# Fitting a minibinder to a helical face of PilT

The site on the twitching motility protein PilT from Clostridia posed a problem of mixed chemistry. A binder had to cover nonpolar surface on two helices and a loop while accommodating charged side chains and exposed backbone groups. All structures and binding effects described here were predicted by computer, not measured in a laboratory.

Target sequence: MIKVFYGRKGMGKTKQMLENANNIVNSSSGNVVYIDDSSELSIKLSHKIRFVNILDYPVFGSEAFLGFLCGVASQNYDIETIFIDGLTYIIHQSPESLKEFFDGLEKIAEKNNVHFYISINGDETAIPEFIKKYV

Starting binder: MPLLSEEQRQFYMMTISGMLEMGAPEASVRRQFREFLARVAPSQREFYRRRFRRRLRRARARRAR

This is the structural model for those sequences.
């Protein structure tokens, strides 16, 4: 399952991401990973959640980030859910250019039985067609 | 630029394996590995180069099937 929160800054996407992460980690036996480009939100997350500041790693571009996600999902940790906060800031691509990224993400999700929650900053009145199915 | 911790290096080598598994172009994989090595102490770089070469060889063998 892939779920996307799409909208402009300040539209409540991060609040939804945090609420879902804290609820899932408390109601699930699987592990939860939360990926962001800063550490400021870590204090709002349950201590059970593995927080990752992506800026601690030299990961550049969508191909490398898919590789990073593939690595995270395939570890011997029973990872059930991965949160990605601010996808376009992490990979430095516009939402319109993300088709191949989402195709790769679907492969990772199916192979490893992992759920993704993703936030994307963008114009909520002009969501790319291939992203709408995840919103 | 800060050097990566042991945990971060292990995590990043899984990124390399993930890129190869996803079928990323070898040029992209080599570029990412160079960025990784820039964050690794010089005394440890040959260790990671050997591991990198082994993973490339295995990925090429899988595609040759």
């Amino acid at each position: 399952m892939i779920k996307v929160f799409y909208g402009r800054k300040g539209m409540g996407k991060t609040k939804q991401m945090l609420e879902n992460a804290n609820n899932i980690v408390n109601s699930s036996s699987g592990n939860v990973v939360y990926i962001d480009d800063s550490s400021e939100l870590s204090i709002k997350l349950s201590h059970k959640i593995r927080f990752v500041n992506i800026l601690d790693y030299p990961v550049f571009g969508s191909e490398a980030f898919l590789g990073f996600l593939c690595g995270v999902a395939s570890q011997n940790y029973d990872i059930e859910t991965i949160f990605i906060d601010g996808l376009t800031y992490i990979i430095h691509q516009s939402p319109e250019s993300l088709k191949e990224f989402f195709d790769g993400l679907e492969k990772i999700a199916e192979k490893n039985n992992v759920h993704f929650y993703i936030s994307i900053n963008g114009d909520e009145t002009a969501i790319p067609e291939f992203i709408k199915k995840y919103v | 630029m800060p050097l990566l911790s042991e945990e971060q290096r292990q995590f990043y080598m899984m990124t390399i394996s993930g890129m190869l598994e996803m079928g990323a172009p070898e040029a992209s994989v080599r570029r990412q590995f160079r960025e990784f090595l820039a964050r690794v102490a010089p005394s440890q770089r040959e260790f990671y180069r050997r591991r990198f070469r082994r993973r490339l060889r295995r990925a090429r063998a899988r595609r040759a099937r």

Initially, the binder's first helix laid Phe11, Met14, Thr15, Met19 and Met22 along the target helix spanning Glu63 to Gln75, while its second helix reached target Phe60, Glu63 and Ala64. Each variant was made from the running best and compared with it.

## Variant 1: Thr15Ser and Gly18Ile

Thr15Ser with Gly18Ile scored far below the starting design. In the binder's first helix, Thr15 had rested on target Gly67 and Phe68, while Gly18 grazed Gly67 and Cys70. Isoleucine may have crowded this close approach, but no reliable pose emerged to show it.

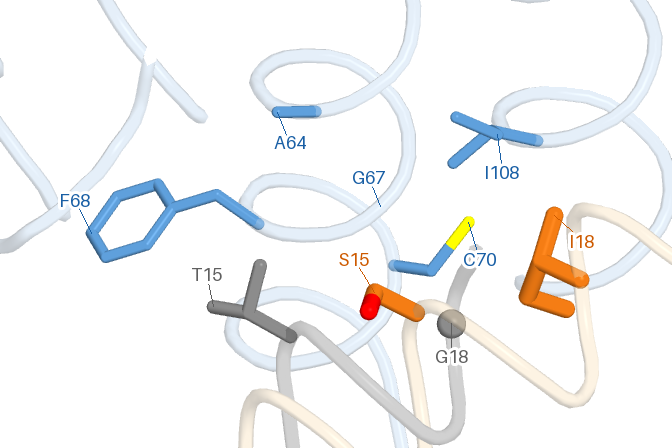
Thr15Ser and Gly18Ile near target Gly67, Phe68 and Cys70, with old side chains gray, new ones orange and target residues blue. Dashes in these pictures mark polar contacts in a single prediction; the text goes by what most predictions agree on, which may be fewer bonds.

## Variant 2: Gly18Ala and Met22Ala

Pairing Gly18Ala with Met22Ala also scored far below the start, and the binder's placement became uncertain. Met22 had reached target Cys70, Gly104 and Ile108, a span between two helices that alanine was probably too short to cover.

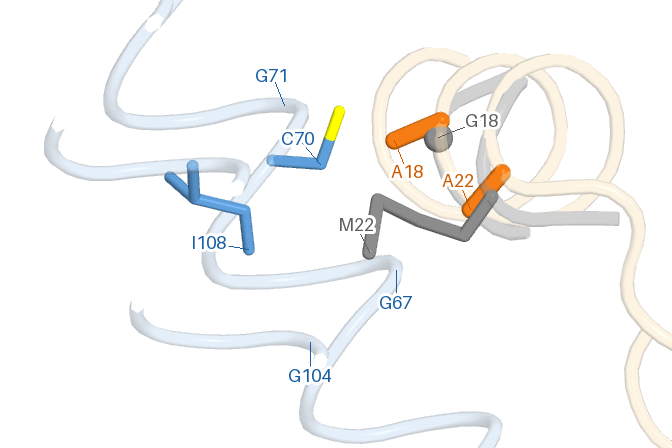
Gly18Ala and Met22Ala laid onto the earlier pose, near target Gly67, Cys70 and Ile108.

## Variant 3: Glu35Arg

Glu35Arg scored about level with the start and was not kept. Both side chains leaned from the second helix onto target Phe60, suggesting that this contact tolerated either charge.

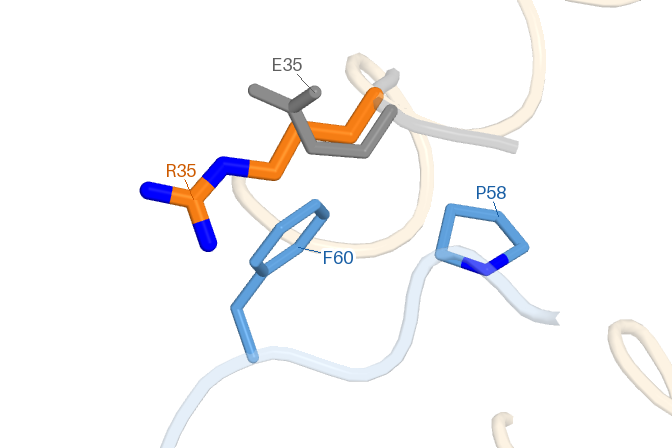
Glu35Arg beside target Pro58 and Phe60.

## Variant 4: Phe11Met and Gly18Asp

With Phe11Met and Gly18Asp, the binder scored far below the start and could not be placed reliably. Phe11 had covered target Tyr57, Phe68, Val72 and Gln75. Losing that ring or burying a charge at binder position 18 could each have been costly.

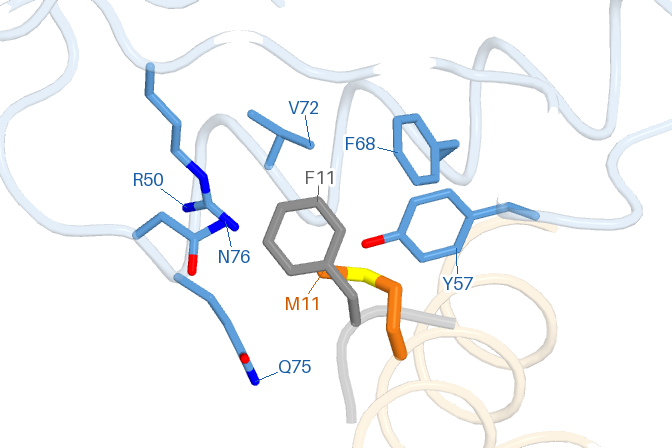
Phe11Met among target Tyr57, Phe68, Val72 and Gln75.

## Variant 5: Leu4Arg and Met22Phe

Leu4Arg plus Met22Phe scored below the start. The binder's loop residue Leu4 had touched target Pro58, and flexible Met22 had fitted against Cys70 and Ile108. A rigid ring may have fitted less well, though the new contacts were uncertain.

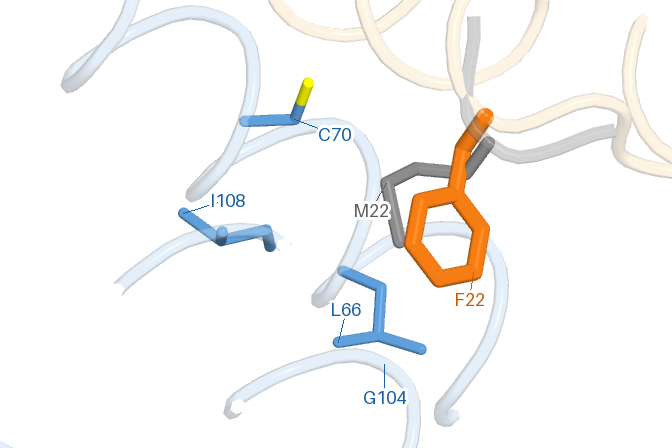
Met22Phe near target Leu66, Cys70 and Ile108.

## Variant 6: Met19Ile

Met19Ile alone scored far below the start, leaving no dependable pose. Methionine had lain against target Glu63 and Ala64. Isoleucine is also nonpolar but shorter and branched near the backbone, so shape probably mattered.

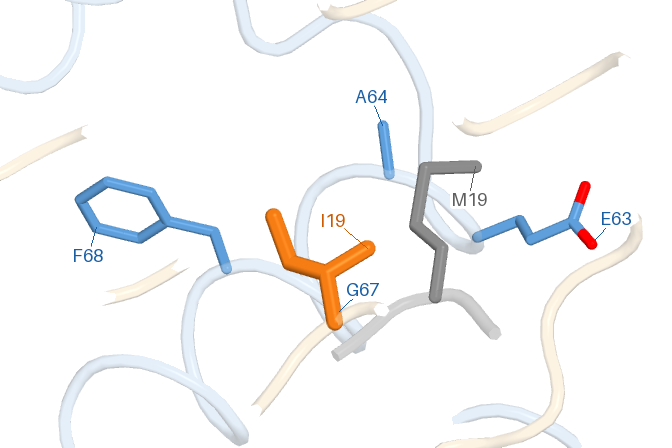
Met19Ile beside target Glu63 and Ala64.

## Variant 7: Glu7Arg and Phe11Ile

Glu7Arg with Phe11Ile scored above the start and became the running best. Glu7's salt bridge to target Arg50 disappeared, and Arg7 found no lasting partner. The smaller Ile11 retained target Tyr57 and Phe68, while binder Met14 newly reached Phe68. Repacking may have helped, but neither mutation was tested alone.

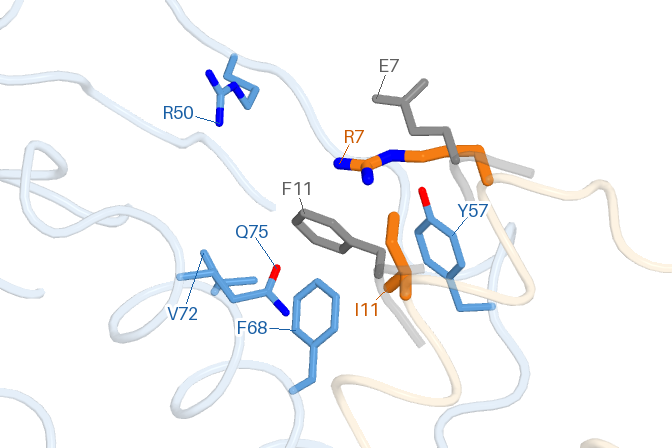
Glu7Arg and Phe11Ile near target Arg50, Tyr57 and Phe68.

## Variant 8: Gly18Met and Arg39Leu

Together, Gly18Met and Arg39Leu scored far below the running best. Gly18 had only brushed target Gly67 and Cys70, as had second-helix Arg39 target Pro58. No trustworthy arrangement emerged, and crowding at position 18 was again plausible.

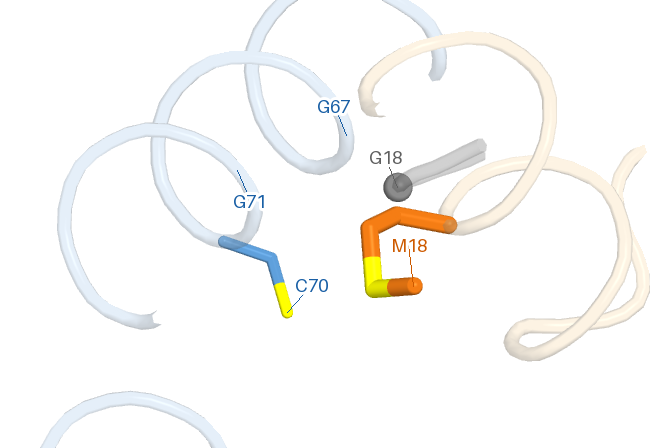
Gly18Met facing target Gly67, Cys70 and Gly71.

## Variant 9: Met22Asn and Gln32Leu

The Met22Asn and Gln32Leu variant scored far below the running best. Asn22 kept target Cys70 and hydrogen-bonded to the Leu66 backbone, but lost Gly104 and Ile108, probably a poor trade on nonpolar surface. Binder positions 32 and 12 both lost hydrogen bonds to the target's Pro58 backbone.

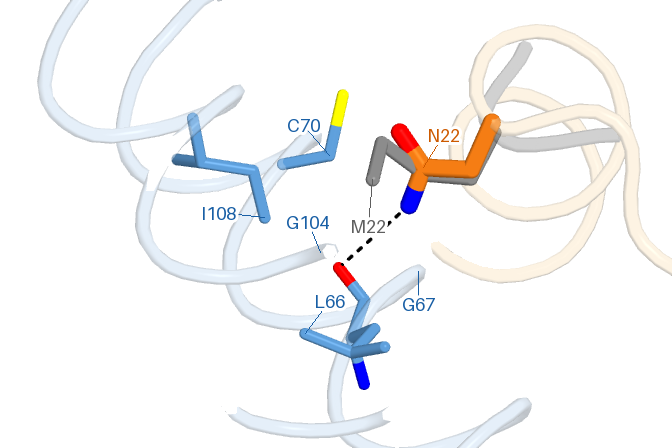
Met22Asn near target Leu66, Cys70 and Ile108.

## Variant 10: Gln8Arg and Met19Gln

Combining Gln8Arg and Met19Gln scored far below the running best and changed the pose. Arg8 lost glutamine's hydrogen bond to the target's Asp56 backbone and its contact with Tyr57. Gln19 met target Gly71 instead of Glu63 and Ala64, consistent with Met19 having helped position the first helix.

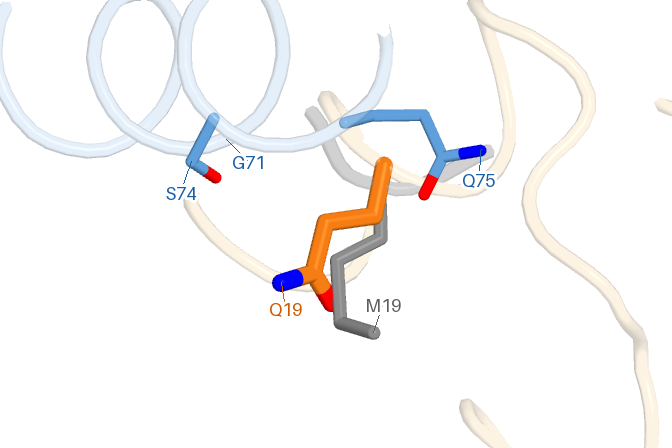
Met19Gln near target Gly71, Ser74 and Gln75, with the old binder laid onto the new pose.

## Variant 11: Gly18Val and Met22Ser

Gly18Val with Met22Ser scored far below the running best, with no convincing placement. Valine added bulk opposite target Gly67, while small, polar serine presumably could not replace methionine against Ile108.

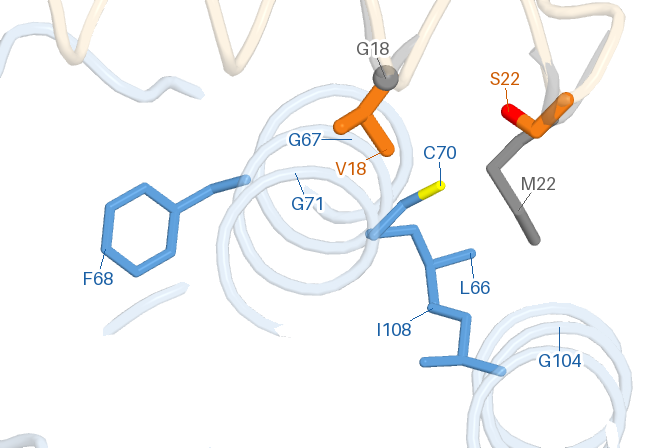
Gly18Val and Met22Ser laid onto the earlier pose, near target Gly67, Cys70 and Ile108.

## Variant 12: Met22Leu and Arg39Tyr

Met22Leu and Arg39Tyr scored below the running best. Leu22 kept target Cys70 and Ile108 and exchanged Gly104 for Leu66, while Tyr39 settled against Pro58. Binder Met1 gained contacts with the target loop, but Met14 lost target Phe68 and Pro25 lost Glu63. These mixed changes offered no clear explanation.

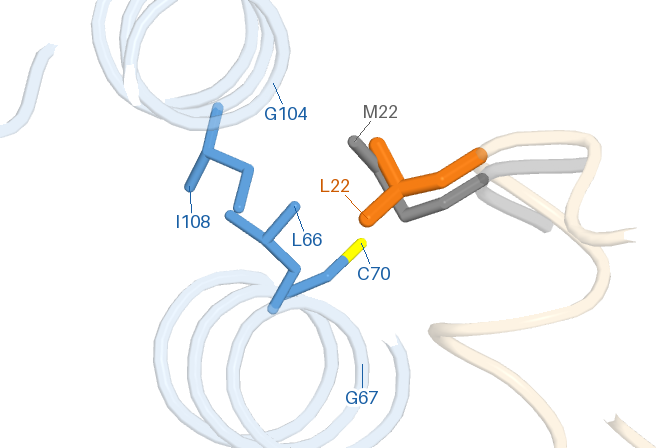
Met22Leu among target Leu66, Cys70, Gly104 and Ile108.

## Variant 13: Ala24Ile and Gln32Leu

Ala24Ile with Gln32Leu scored above the running best, and both were carried forward. In the binder's connecting loop, Ile24 pressed against target Glu63, which alanine had scarcely reached. Leu32 gave up the hydrogen bond to target Pro58. The added packing may have outweighed that loss, although its effect was not isolated.

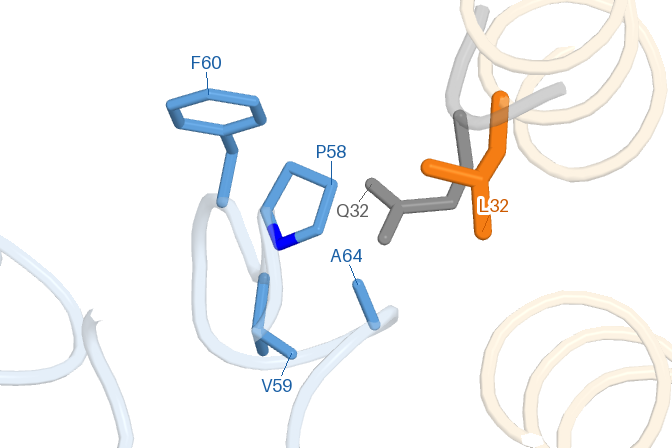
Gln32Leu near target Pro58, Phe60 and Ala64.

## Variant 14: Gly18Thr and Glu21Lys

Carrying Gly18Thr and Glu21Lys, the binder scored far below the running best, and its pose was unresolved. First-helix Glu21 had touched target Cys70 and formed a salt bridge with Lys111. Charge repulsion there, crowding at position 18, or both could have been responsible.

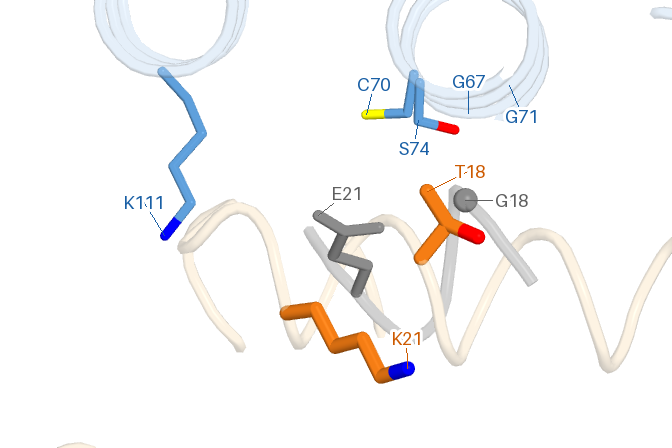
Gly18Thr and Glu21Lys near target Gly67, Cys70 and Lys111.

## Variant 15: Met22Leu and Glu35Arg

Met22Leu paired with Glu35Arg scored above the running best and replaced it. Leu22 nestled against target Leu66, Cys70 and Ile108, Arg35 engaged Phe60 more fully than glutamate had, and binder Thr15 regained Gly67. Both mutations had appeared earlier without a gain, so their value apparently depended on the surrounding sequence.

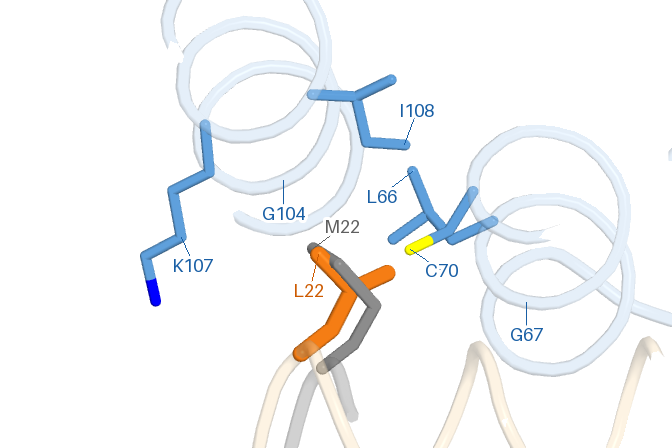
Met22Leu beside target Leu66, Cys70 and Ile108.

## Variant 16: Leu32Tyr

On its own, Leu32Tyr scored above the running best and was kept. Leucine had only skimmed target Pro58 and Ala64. Tyrosine hydrogen-bonded to the Pro58 backbone and lay against Phe60 and Ala64, so its hydroxyl-bearing ring seemed to serve both polar and nonpolar needs.

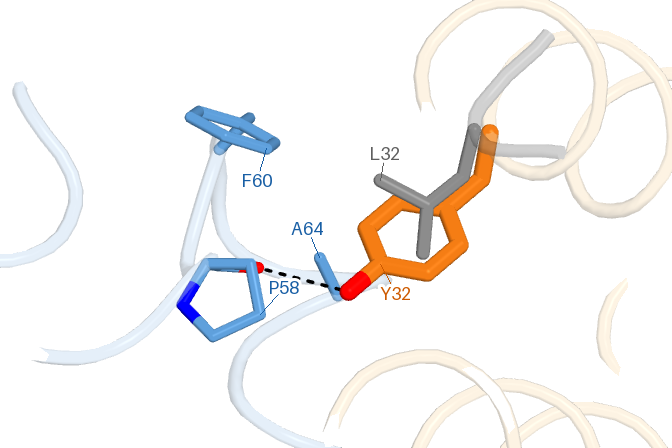
Leu32Tyr among target Pro58, Phe60 and Ala64.

## Variant 17: Ile11Trp and Ile24Lys

Ile11Trp plus Ile24Lys scored far below the running best. Trp11 kept target Tyr57 and Phe68 and traded Pro58 for Val72. Lys24 touched target Glu63 and Leu66 without forming a salt bridge. The contacts did not explain so large a drop.

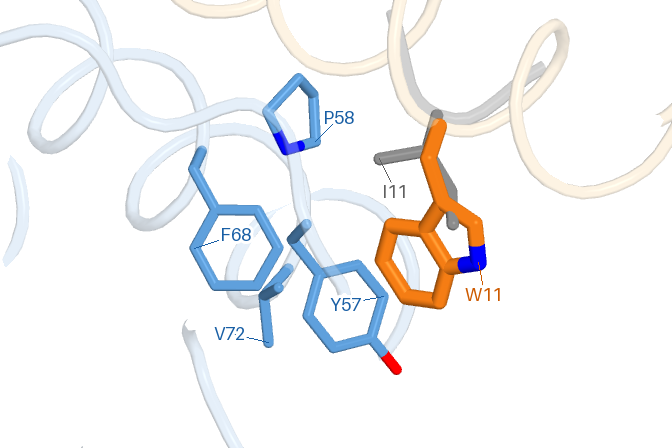
Ile11Trp near target Tyr57, Pro58, Phe68 and Val72.

## Variant 18: Ser28Arg and Phe36Tyr

Ser28Arg with Phe36Tyr scored roughly even with the running best and was not adopted. On the second helix, Arg28 replaced a hydrogen bond to target Glu63 with a salt bridge, and Tyr36 reached Pro58. Binder Ile11 and Tyr12 lost Pro58 and Tyr32 lost Phe60, perhaps cancelling the gains.

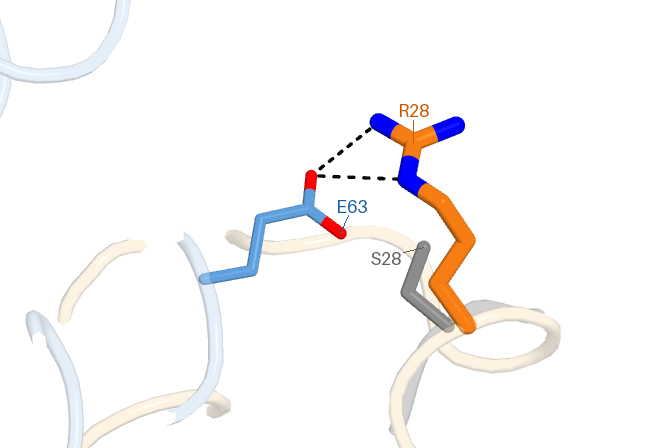
Ser28Arg beside target Glu63.

## The final design and what the target favored

Variant 16 was the overall best, scoring far above the start with a confidently predicted interface. It carried Glu7Arg, Phe11Ile, Met22Leu, Ala24Ile, Gln32Tyr and Glu35Arg.

Final binder: MPLLSERQRQIYMMTISGMLELGIPEASVRRYFRRFLARVAPSQREFYRRRFRRRLRRARARRAR

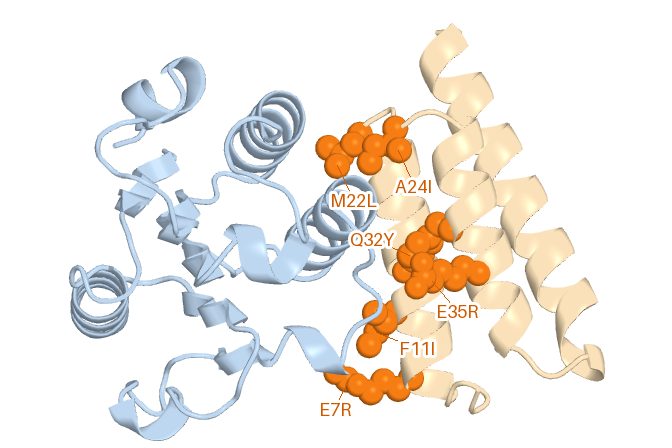
The final complex, with the target pale blue, the binder pale orange and side chains differing from the start as orange spheres.

The predictions favored a largely nonpolar first-helix face: Ile11, Met14 and Thr15 around target Phe68, Tyr12 on Pro58 and Phe60, unbranched Met19 against Glu63 and Ala64, and a medium-sized nonpolar residue such as Leu22 against Cys70 and Ile108. Around this core, they favored binder Tyr32 bonding to the target's Pro58 backbone, Ile24 and Ser28 meeting Glu63, Arg35 covering Phe60, and acidic Glu21 pairing with Lys111.

The predictions argued against isoleucine at binder position 19 and, from paired mutations only, against small or polar residues at 22 and the combination of Trp11 with Lys24. Every replacement of binder Gly18 accompanied a large drop. Each came with a second mutation, but the pattern favored keeping glycine where the binder passed target Gly67 and Cys70.